Fitting a nanobody to a bacterial TfoX N-terminal domain

How can a binder cover oily and aromatic side chains while accommodating the charges scattered around them? That is the problem posed by this site, formed from strands and loops of a bacterial TfoX N-terminal domain-containing protein. Every complex here is a model, and every binding outcome is a prediction drawn from such models rather than a measurement.

Target sequence: MASDQSFVQYVCDQMQSAGDVSFRKMFGEYALYHADKVVALVCDNQLYLKPTAAGRTILETPREAPPYPGAKPHFMVTELIDDADALAELVAATGRELPEPKPRKPRKRRS

Starting nanobody: QVKLQESGGGLVQPGGSLRLSCASSVPITYFVAMGWYRQAPGKQRELVAGIDEDGNTRYADSVKGRFTISRDDAKNTVFLQMNSLTTEDTAVYYCNAYRLVRGEWYEYWGQGTQVTVSS

Computed backbone of the complex, before any changes:
């Protein structure tokens, strides 16, 4: 069994103060969205955060593992899920460091 | 409008190979993930292979080691190389992609291409 939607909903709720948080099932697992970016996956009821320098600093030596065979290692987030303020800050810091979504529209002049 | 078009299906003998292509009407760098599903008669649609924006790949257990998903951003195309085919691989194969724009999720499907593995 992959992941329970109730667990994914709980994780998403714990992130809500970061703003603009939702999830989508993709390829049998869940992708977690923040601020136009996929920031994390939930696989087998485990939160896997995309690795960033800011996230490494916040998590202090996080365990890393692929969310599924063939994936790059992600930070495994466990106890921090229950600290909503800390989780939201981690998610926001991760999002700020991840590349902007493609395509990027050309910058328009302000009128 | 995003359109996905599969090609490369057909009739092949057991042990044979096929290469499926999924051409996108927009750059495939627009998608957070793309992949292949298949549906055999009387069965539910199932994941075959997926590739995400970071290049991570995943496969169903039934095809691991025989199928390879890849992407060519310059050609706006995702490929599925299928080797060592068996009759159990007979299905309609669908290309699938996910896009995220301003907090909205969009999911796109091709029309499907038939793969038939038969003596």
């Amino acid at each position: 069994m992959a992941s329970d939607q109730s667990f994914v909903q709980y994780v998403c709720d714990q992130m809500q103060s970061a703003g603009d948080v939702s999830f989508r099932k993709m390829f049998g697992e869940y992708a977690l969205y923040h601020a136009d970016k996929v920031v994390a996956l939930v696989c087998d009821n485990q939160l896997y955060l995309k690795p960033t320098a800011a996230g490494r600093t916040i998590l202090e030596t996080p365990r890393e593992a692929p969310p599924y065979p063939g994936a790059k290692p992600h930070f495994m987030v466990t106890e921090l899920i229950d600290d909503a303020d800390a989780l939201a800050e981690l998610v926001a810091a991760t999002g700020r460091e991840l590349p902007e979504p493609k395509p990027r529209k050309p910058r328009k002049r302000r009128s | 409008q995003v359109k996905l078009q599969e090609s490369g299906g057909g009739l092949v003998q057991p042990g044979g190979s096929l290469r499926l292509s999924c051409a996108s009407s927009v750059p495939i760098t627009y998608f957070v993930a793309m992949g292949w599903y298949r549906q055999a008669p009387g069965k539910q649609r199932e994941l075959v292979a997926g590739i995400d924006e970071d290049g991570n790949t995943r496969y169903a257990d039934s095809v691991k080691g025989r199928f390879t998903i890849s992407r060519d951003d310059a050609k706006n195309t995702v490929f599925l190389q299928m080797n060592s085919l068996t009759t159990e691989d007979t299905a309609v194969y669908y290309c699938n992609a996910y896009r995220l724009v301003r907090g909205e999720w969009y999911e796109y499907w091709g029309q499907g291409t038939q793969v038939t593995v038969s003596s």

Numbering runs sequentially along each chain, not by an antibody scheme. Residues belong to the nanobody unless marked as the target's, and CDR1 to CDR3 are its binding loops. Each mutant is built from and compared with the running best, initially the starting nanobody.

What happens when Asn56 changes to Leu in CDR2 and Arg102 to His in CDR3? Result: Computed binding goes down. Asn56 lay against target Ala71 and hydrogen-bonded to the backbone of target Lys72, a bond leucine's side chain cannot make. Arg102 bonded through its backbone to target Asp36. The mutant cannot be placed reliably, so its contacts are unknown and explanations remain inferences.

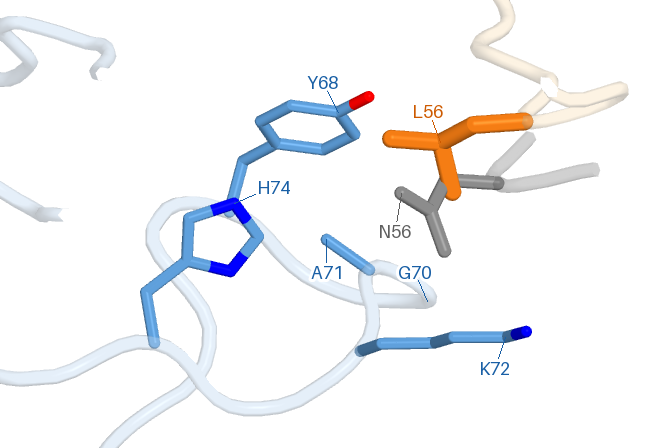
Asn56 to Leu near target Ala71 and Lys72, with the old side chain gray, the new one orange and target residues blue. Throughout, dashed lines are the polar contacts of just the one model drawn; a bond that most other predictions lack is treated as absent in the text.

How do Asp54 to Arg and Arg58 to Leu, both in CDR2, fare? Result: The mutant is far inferior by the score, with no dependable pose. Asp54 formed a salt bridge with target Lys50, which arginine would probably repel. Leucine also cannot reproduce Arg58's hydrogen bond to the backbone of target Phe27.

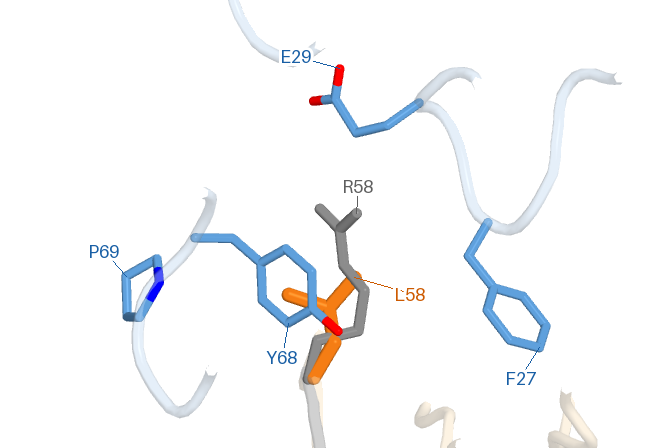
Arg58 to Leu, overlaid on the earlier pose, near target Phe27, Glu29 and Tyr68.

What about Arg102 to His with Glu107 to Lys in CDR3? Result: Predicted binding is much weaker, and the placement uncertain. Glu107 paired with target Arg24, so lysine plausibly turns attraction into repulsion. His102 is never tested alone, leaving its share unclear.

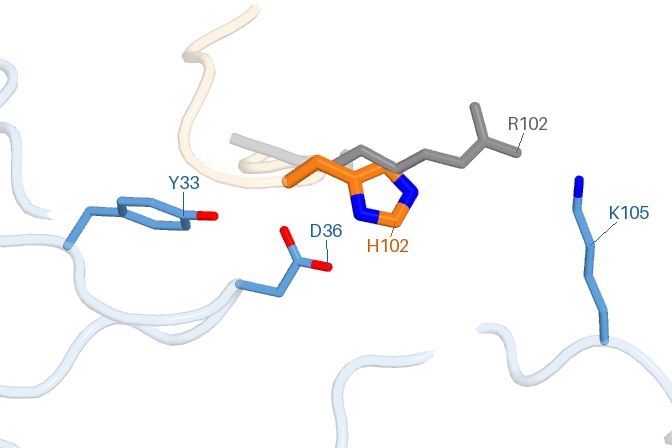
Arg102 to His, overlaid on the earlier pose, near target Tyr33, Asp36 and Lys105.

What follows from Val32 to Ile in CDR1 and Val101 to Ile in CDR3? Result: The mutant is predicted to bind more tightly and becomes the running best. Val32 only grazed target Met26 and Val38, whereas the longer isoleucine rests against both. Position 101 merely brushes the target, at Arg104 now instead of Asp36. Trp105 gains a hydrogen bond to target Ser22, while Gly103 loses one to target Asp36. Fuller hydrophobic packing is a plausible cause, though neither mutation is isolated.

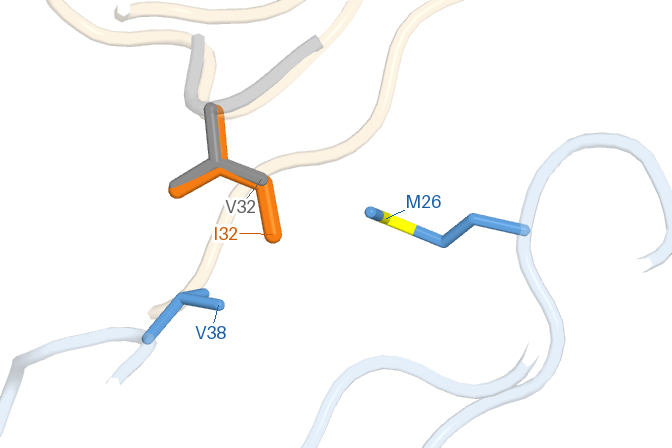
Val32 to Ile beside target Met26 and Val38.

What is the effect of Ala33 to Gly in CDR1 with Arg58 to Tyr? Result: Computed binding goes up, and both mutations join the two isoleucines in the running best. Tyr58 keeps arginine's packing against target Phe27 and Tyr68 but gives up its hydrogen bond to that Phe27 and its salt bridge with target Glu29. Gly33 only skims target Met26 and Phe27, where alanine packed.

Elsewhere, Thr57 gains a backbone bond to target Gly70, Leu100 meets target Lys37, and Gly103 bonds to target Asp36 instead of target Tyr33. Tyr37 loses its packing on target Phe27, and Trp105 its bond to target Ser22. An aromatic ring among aromatic neighbors, with a small resettling of the loops, may outweigh these losses.

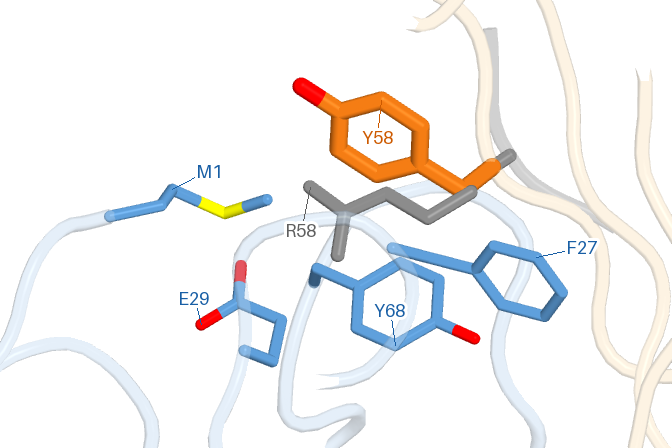
Arg58 to Tyr among target Phe27, Glu29 and Tyr68.

How does Tyr30 to Pro in CDR1 fare with Tyr58 to Met? Result: The pair is far inferior by the score. Tyr30 lay against target Lys102 and Pro103, while proline hardly reaches that lysine. Met58 still contacts target Phe27 and Tyr68 and adds target Glu29, so the visible loss is at position 30, although removing the ring at 58 may matter too.

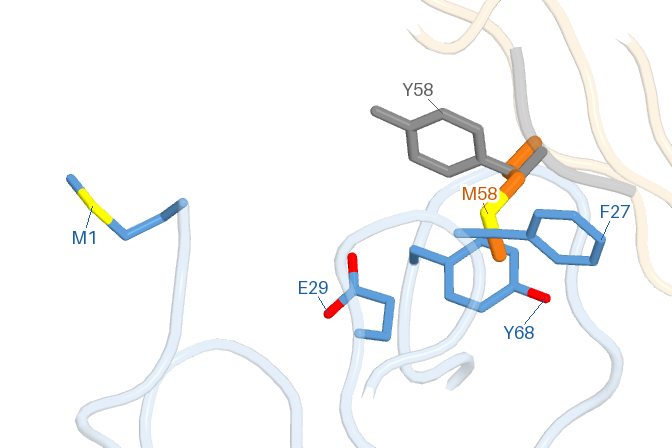
Tyr58 to Met among target Phe27, Glu29 and Tyr68.

What do Gly50 to Ser and Asn56 to Phe do in CDR2? Result: Computed binding falls steeply, and no trustworthy pose emerges. Gly50 lightly touched target Phe27, where even serine might crowd the fit. Phenylalanine, like leucine earlier, cannot supply Asn56's bond to the backbone of target Lys72.

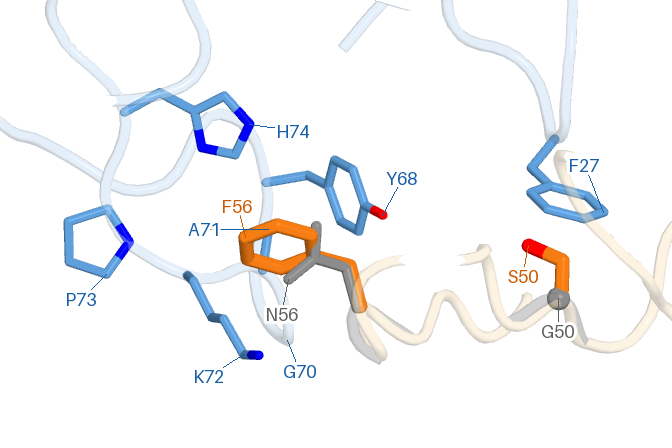
Asn56 to Phe and Gly50 to Ser, overlaid on the earlier pose, near target Phe27, Ala71 and Lys72.

And Gly50 to Tyr with Tyr58 to Phe? Result: This mutant is predicted to bind far more weakly, in an unresolved position. Phenylalanine retains the ring that met target Phe27 and Tyr68, making the added bulk at position 50 the likelier problem.

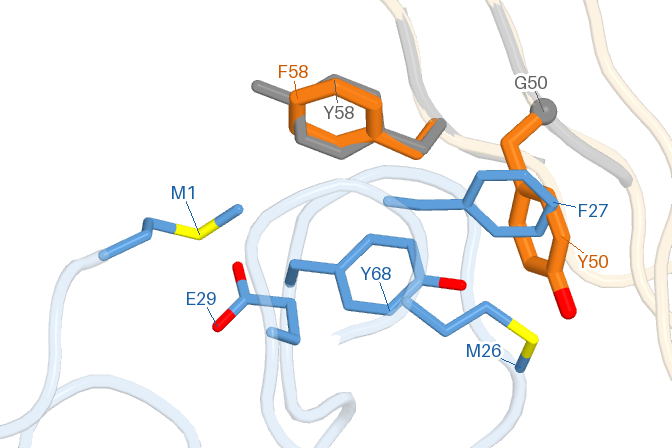
Tyr58 to Phe and Gly50 to Tyr, overlaid on the earlier pose, near target Phe27 and Tyr68.

How about Gly50 to Leu with Tyr58 to Asn? Result: Computed binding drops sharply, without a reliable pose. Leucine may obstruct target Phe27, while small, polar asparagine offers it much less surface than tyrosine did.

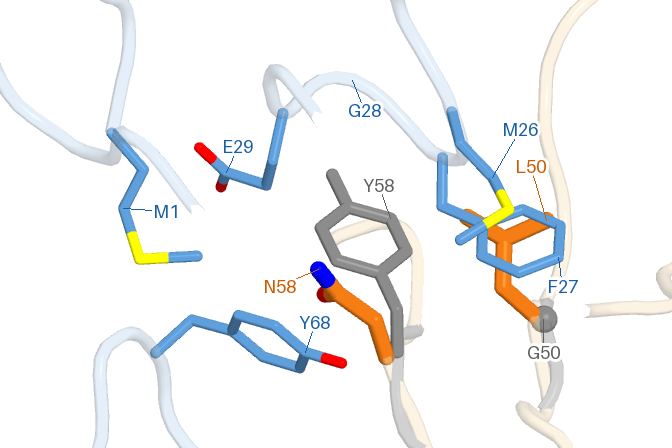
Tyr58 to Asn and Gly50 to Leu, overlaid on the earlier pose, near target Phe27 and Tyr68.

What comes of Glu53 to Val in CDR2 with Tyr58 to Phe? Result: By the score it is far inferior, and its placement is doubtful. Valine cannot keep Glu53's salt bridge with target Lys50. That is the more obvious loss, but both mutants carrying Phe58 fare badly, so tyrosine's hydroxyl could also matter.

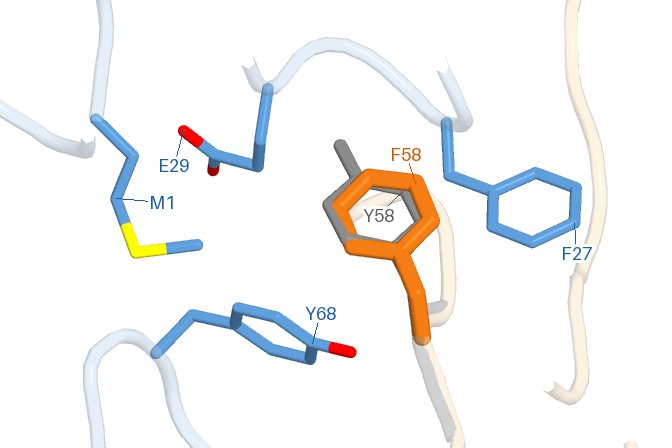
Tyr58 to Phe, overlaid on the earlier pose, near target Phe27, Glu29 and Tyr68.

Where do Gly33 to Ile and Thr57 to Val lead? Result: Predicted binding weakens greatly, and the model settles on no clear pose. Thr57 bonded to target Gly70 through its backbone, which valine retains. Crowding of target Met26 and Phe27 by Ile33 therefore seems the simpler explanation.

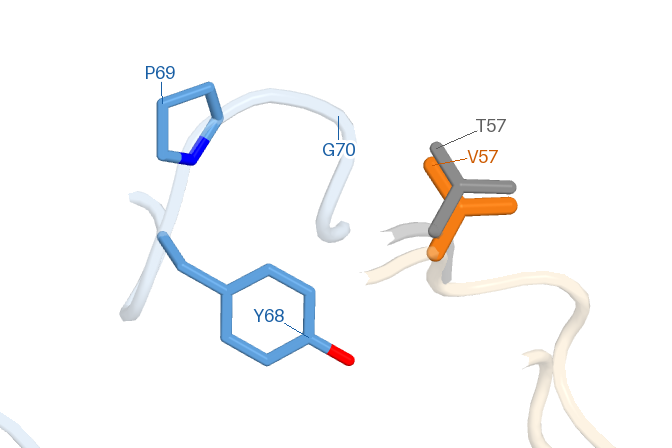
Thr57 to Val near target Tyr68, Pro69 and Gly70.

What if Tyr58 changes to Gly and, in CDR3, Tyr98 to His? Result: Computed binding goes far down, with the pose uncertain. Both tyrosines rested on target Phe27, and Tyr98 also on target Met26. Deleting one ring and making the other smaller and more polar probably uncovers this hydrophobic patch.

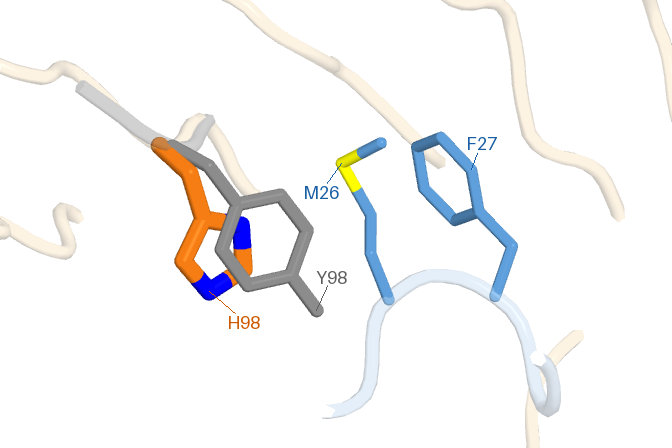
Tyr98 to His, overlaid on the earlier pose, beside target Met26 and Phe27.

How do Gly33 to Tyr and Gly103 to Ala, in CDR1 and CDR3, compare? Result: The mutant is far inferior by the score and cannot be positioned dependably. Tyrosine may not fit beside target Met26 and Phe27. Alanine could also disfavor the loop shape that lets Gly103's backbone bond to target Asp36.

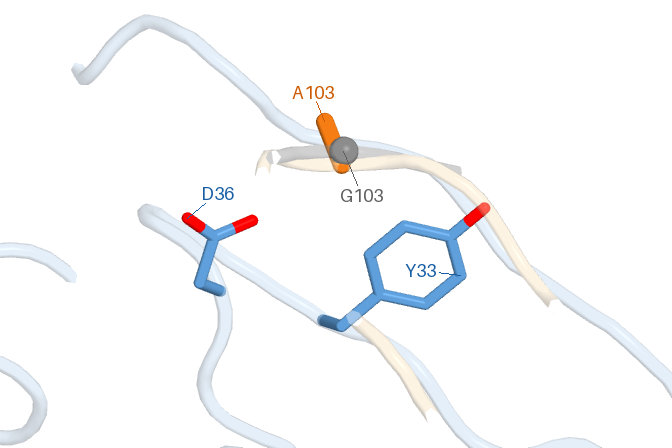
Gly103 to Ala, overlaid on the earlier pose, near target Tyr33 and Asp36.

What happens with Ile32 to Met and Gly33 to Met? Result: Much weaker binding is predicted, with no convincing pose. Flexible methionine may not reproduce Ile32's fit against target Met26 and Val38, and position 33 again receives a large side chain where glycine or alanine sat.

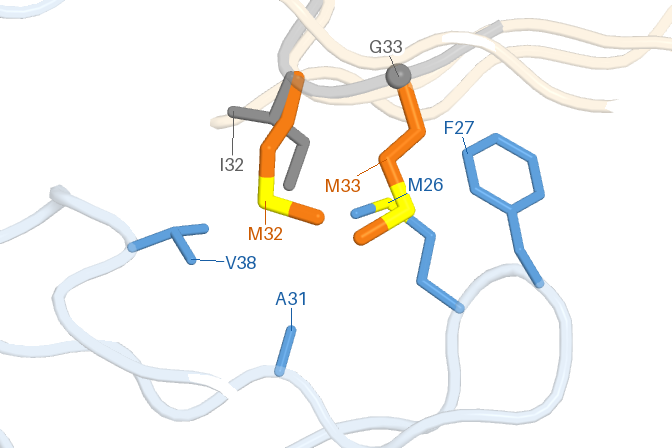
Ile32 to Met and Gly33 to Met, overlaid on the earlier pose, near target Met26, Phe27 and Val38.

What about Glu53 to Leu with Leu100 to Phe in CDR3? Result: Computed binding declines heavily, and the arrangement is unclear. Position 53 again loses the charge that paired with target Lys50. Leu100 nestled against target Tyr33, Asp36 and Lys37, a spot that may not suit a rigid ring.

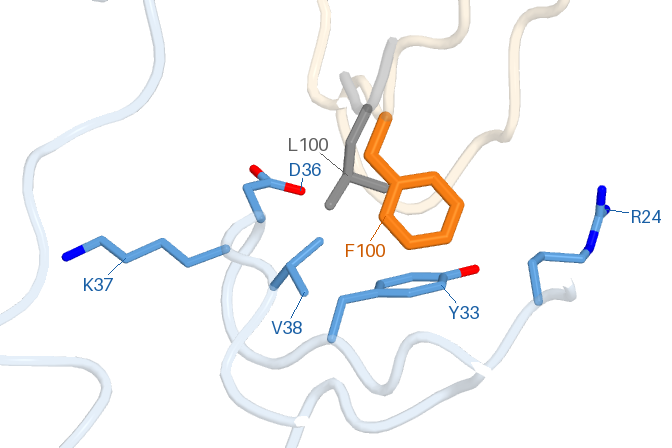
Leu100 to Phe, overlaid on the earlier pose, near target Tyr33, Asp36 and Lys37.

How does Tyr30 to Trp fare with Asn56 to Ser? Result: The pair is predicted to bind far more weakly, without a secure placement. Tryptophan may fit target Lys102 and Pro103 less well than tyrosine. Serine is polar but perhaps too short for Asn56's bond to target Lys72.

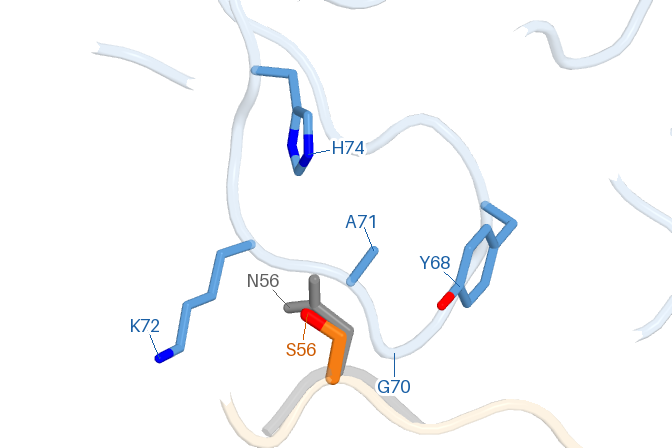
Asn56 to Ser, overlaid on the earlier pose, near target Ala71 and Lys72.

What follows from Asp54 to Glu and, in CDR3, Trp105 to Glu? Result: The mutant is far inferior by the score, its pose undetermined. Glu54 keeps the charge that attracted target Lys50, with a longer reach. The more drastic change, and the likelier cause, removes Trp105's broad ring from target Arg24, Met26 and Tyr33.

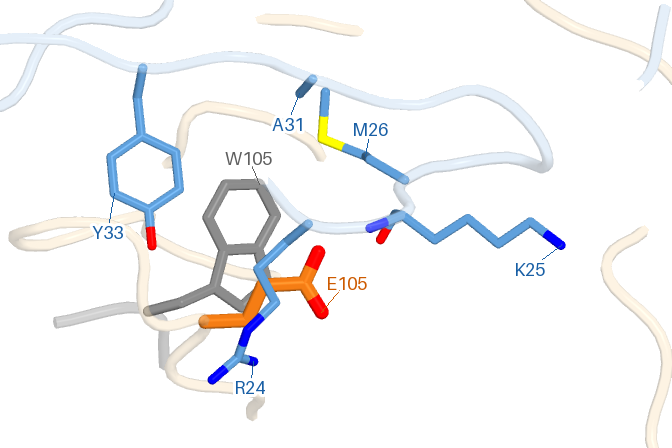
Trp105 to Glu, overlaid on the earlier pose, near target Arg24, Met26 and Tyr33.

And Asp54 to Asn with Leu100 to Pro? Result: Computed binding plunges, leaving no credible pose. Asparagine resembles aspartate in shape but cannot form a salt bridge with target Lys50. Proline may distort CDR3 and forfeit leucine's packing on target Tyr33, Asp36 and Lys37.

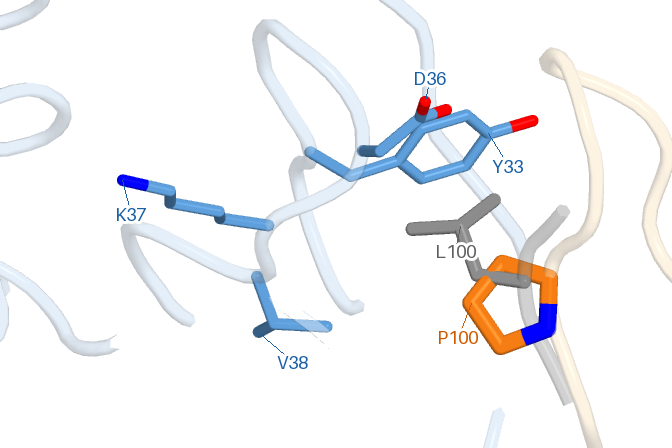
Leu100 to Pro, overlaid on the earlier pose, near target Tyr33, Asp36 and Lys37.

What do Gly50 to Asp and Gly103 to Phe do? Result: Predicted binding is far weaker, and the placement unreliable. Aspartate would bring a charge beside hydrophobic target Phe27, while phenylalanine may disturb the backbone geometry that reaches target Asp36.

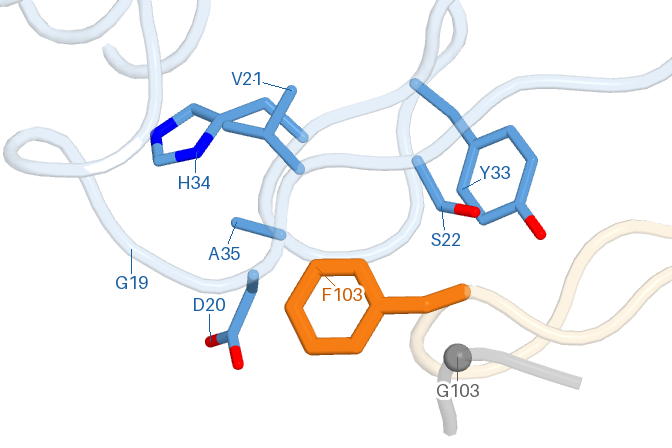
Gly103 to Phe, overlaid on the earlier pose, near target Ser22, Tyr33 and Ala35.

The overall best carries Val32 to Ile, Ala33 to Gly, Arg58 to Tyr and Val101 to Ile. It is far superior to the start by the score, although its modeled interface is only moderately certain.

Final nanobody: QVKLQESGGGLVQPGGSLRLSCASSVPITYFIGMGWYRQAPGKQRELVAGIDEDGNTYYADSVKGRFTISRDDAKNTVFLQMNSLTTEDTAVYYCNAYRLIRGEWYEYWGQGTQVTVSS

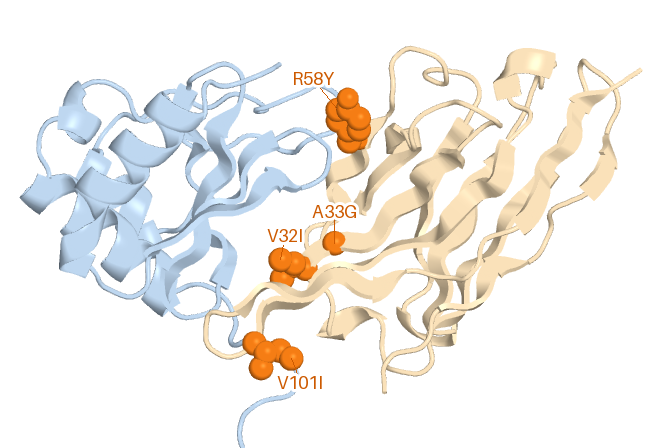
The whole final complex, with the target pale blue, the binder pale orange and side chains that differ from the start as orange spheres.

Because mutations come in pairs, preferences at single positions remain inferences. The predictions favor hydrophobic and aromatic cover over target Met26 and Phe27, supplied by Ile32, Leu47, Tyr58, Tyr98 and Trp105, with Tyr30 and Leu100 packing against neighboring surfaces. Around this core they favor acidic Glu53 and Asp54 facing target Lys50, Asn56 bonding to the backbone of target Lys72, and backbone bonds from Thr57 to target Gly70 and from Arg102 and Gly103 to target Asp36. They favor glycine at 33, 50 and 103, and argue against bulk there, against losing the interface's aromatic rings or the acids at 53 and 54, and against positive charges facing target Lys50 or Arg24.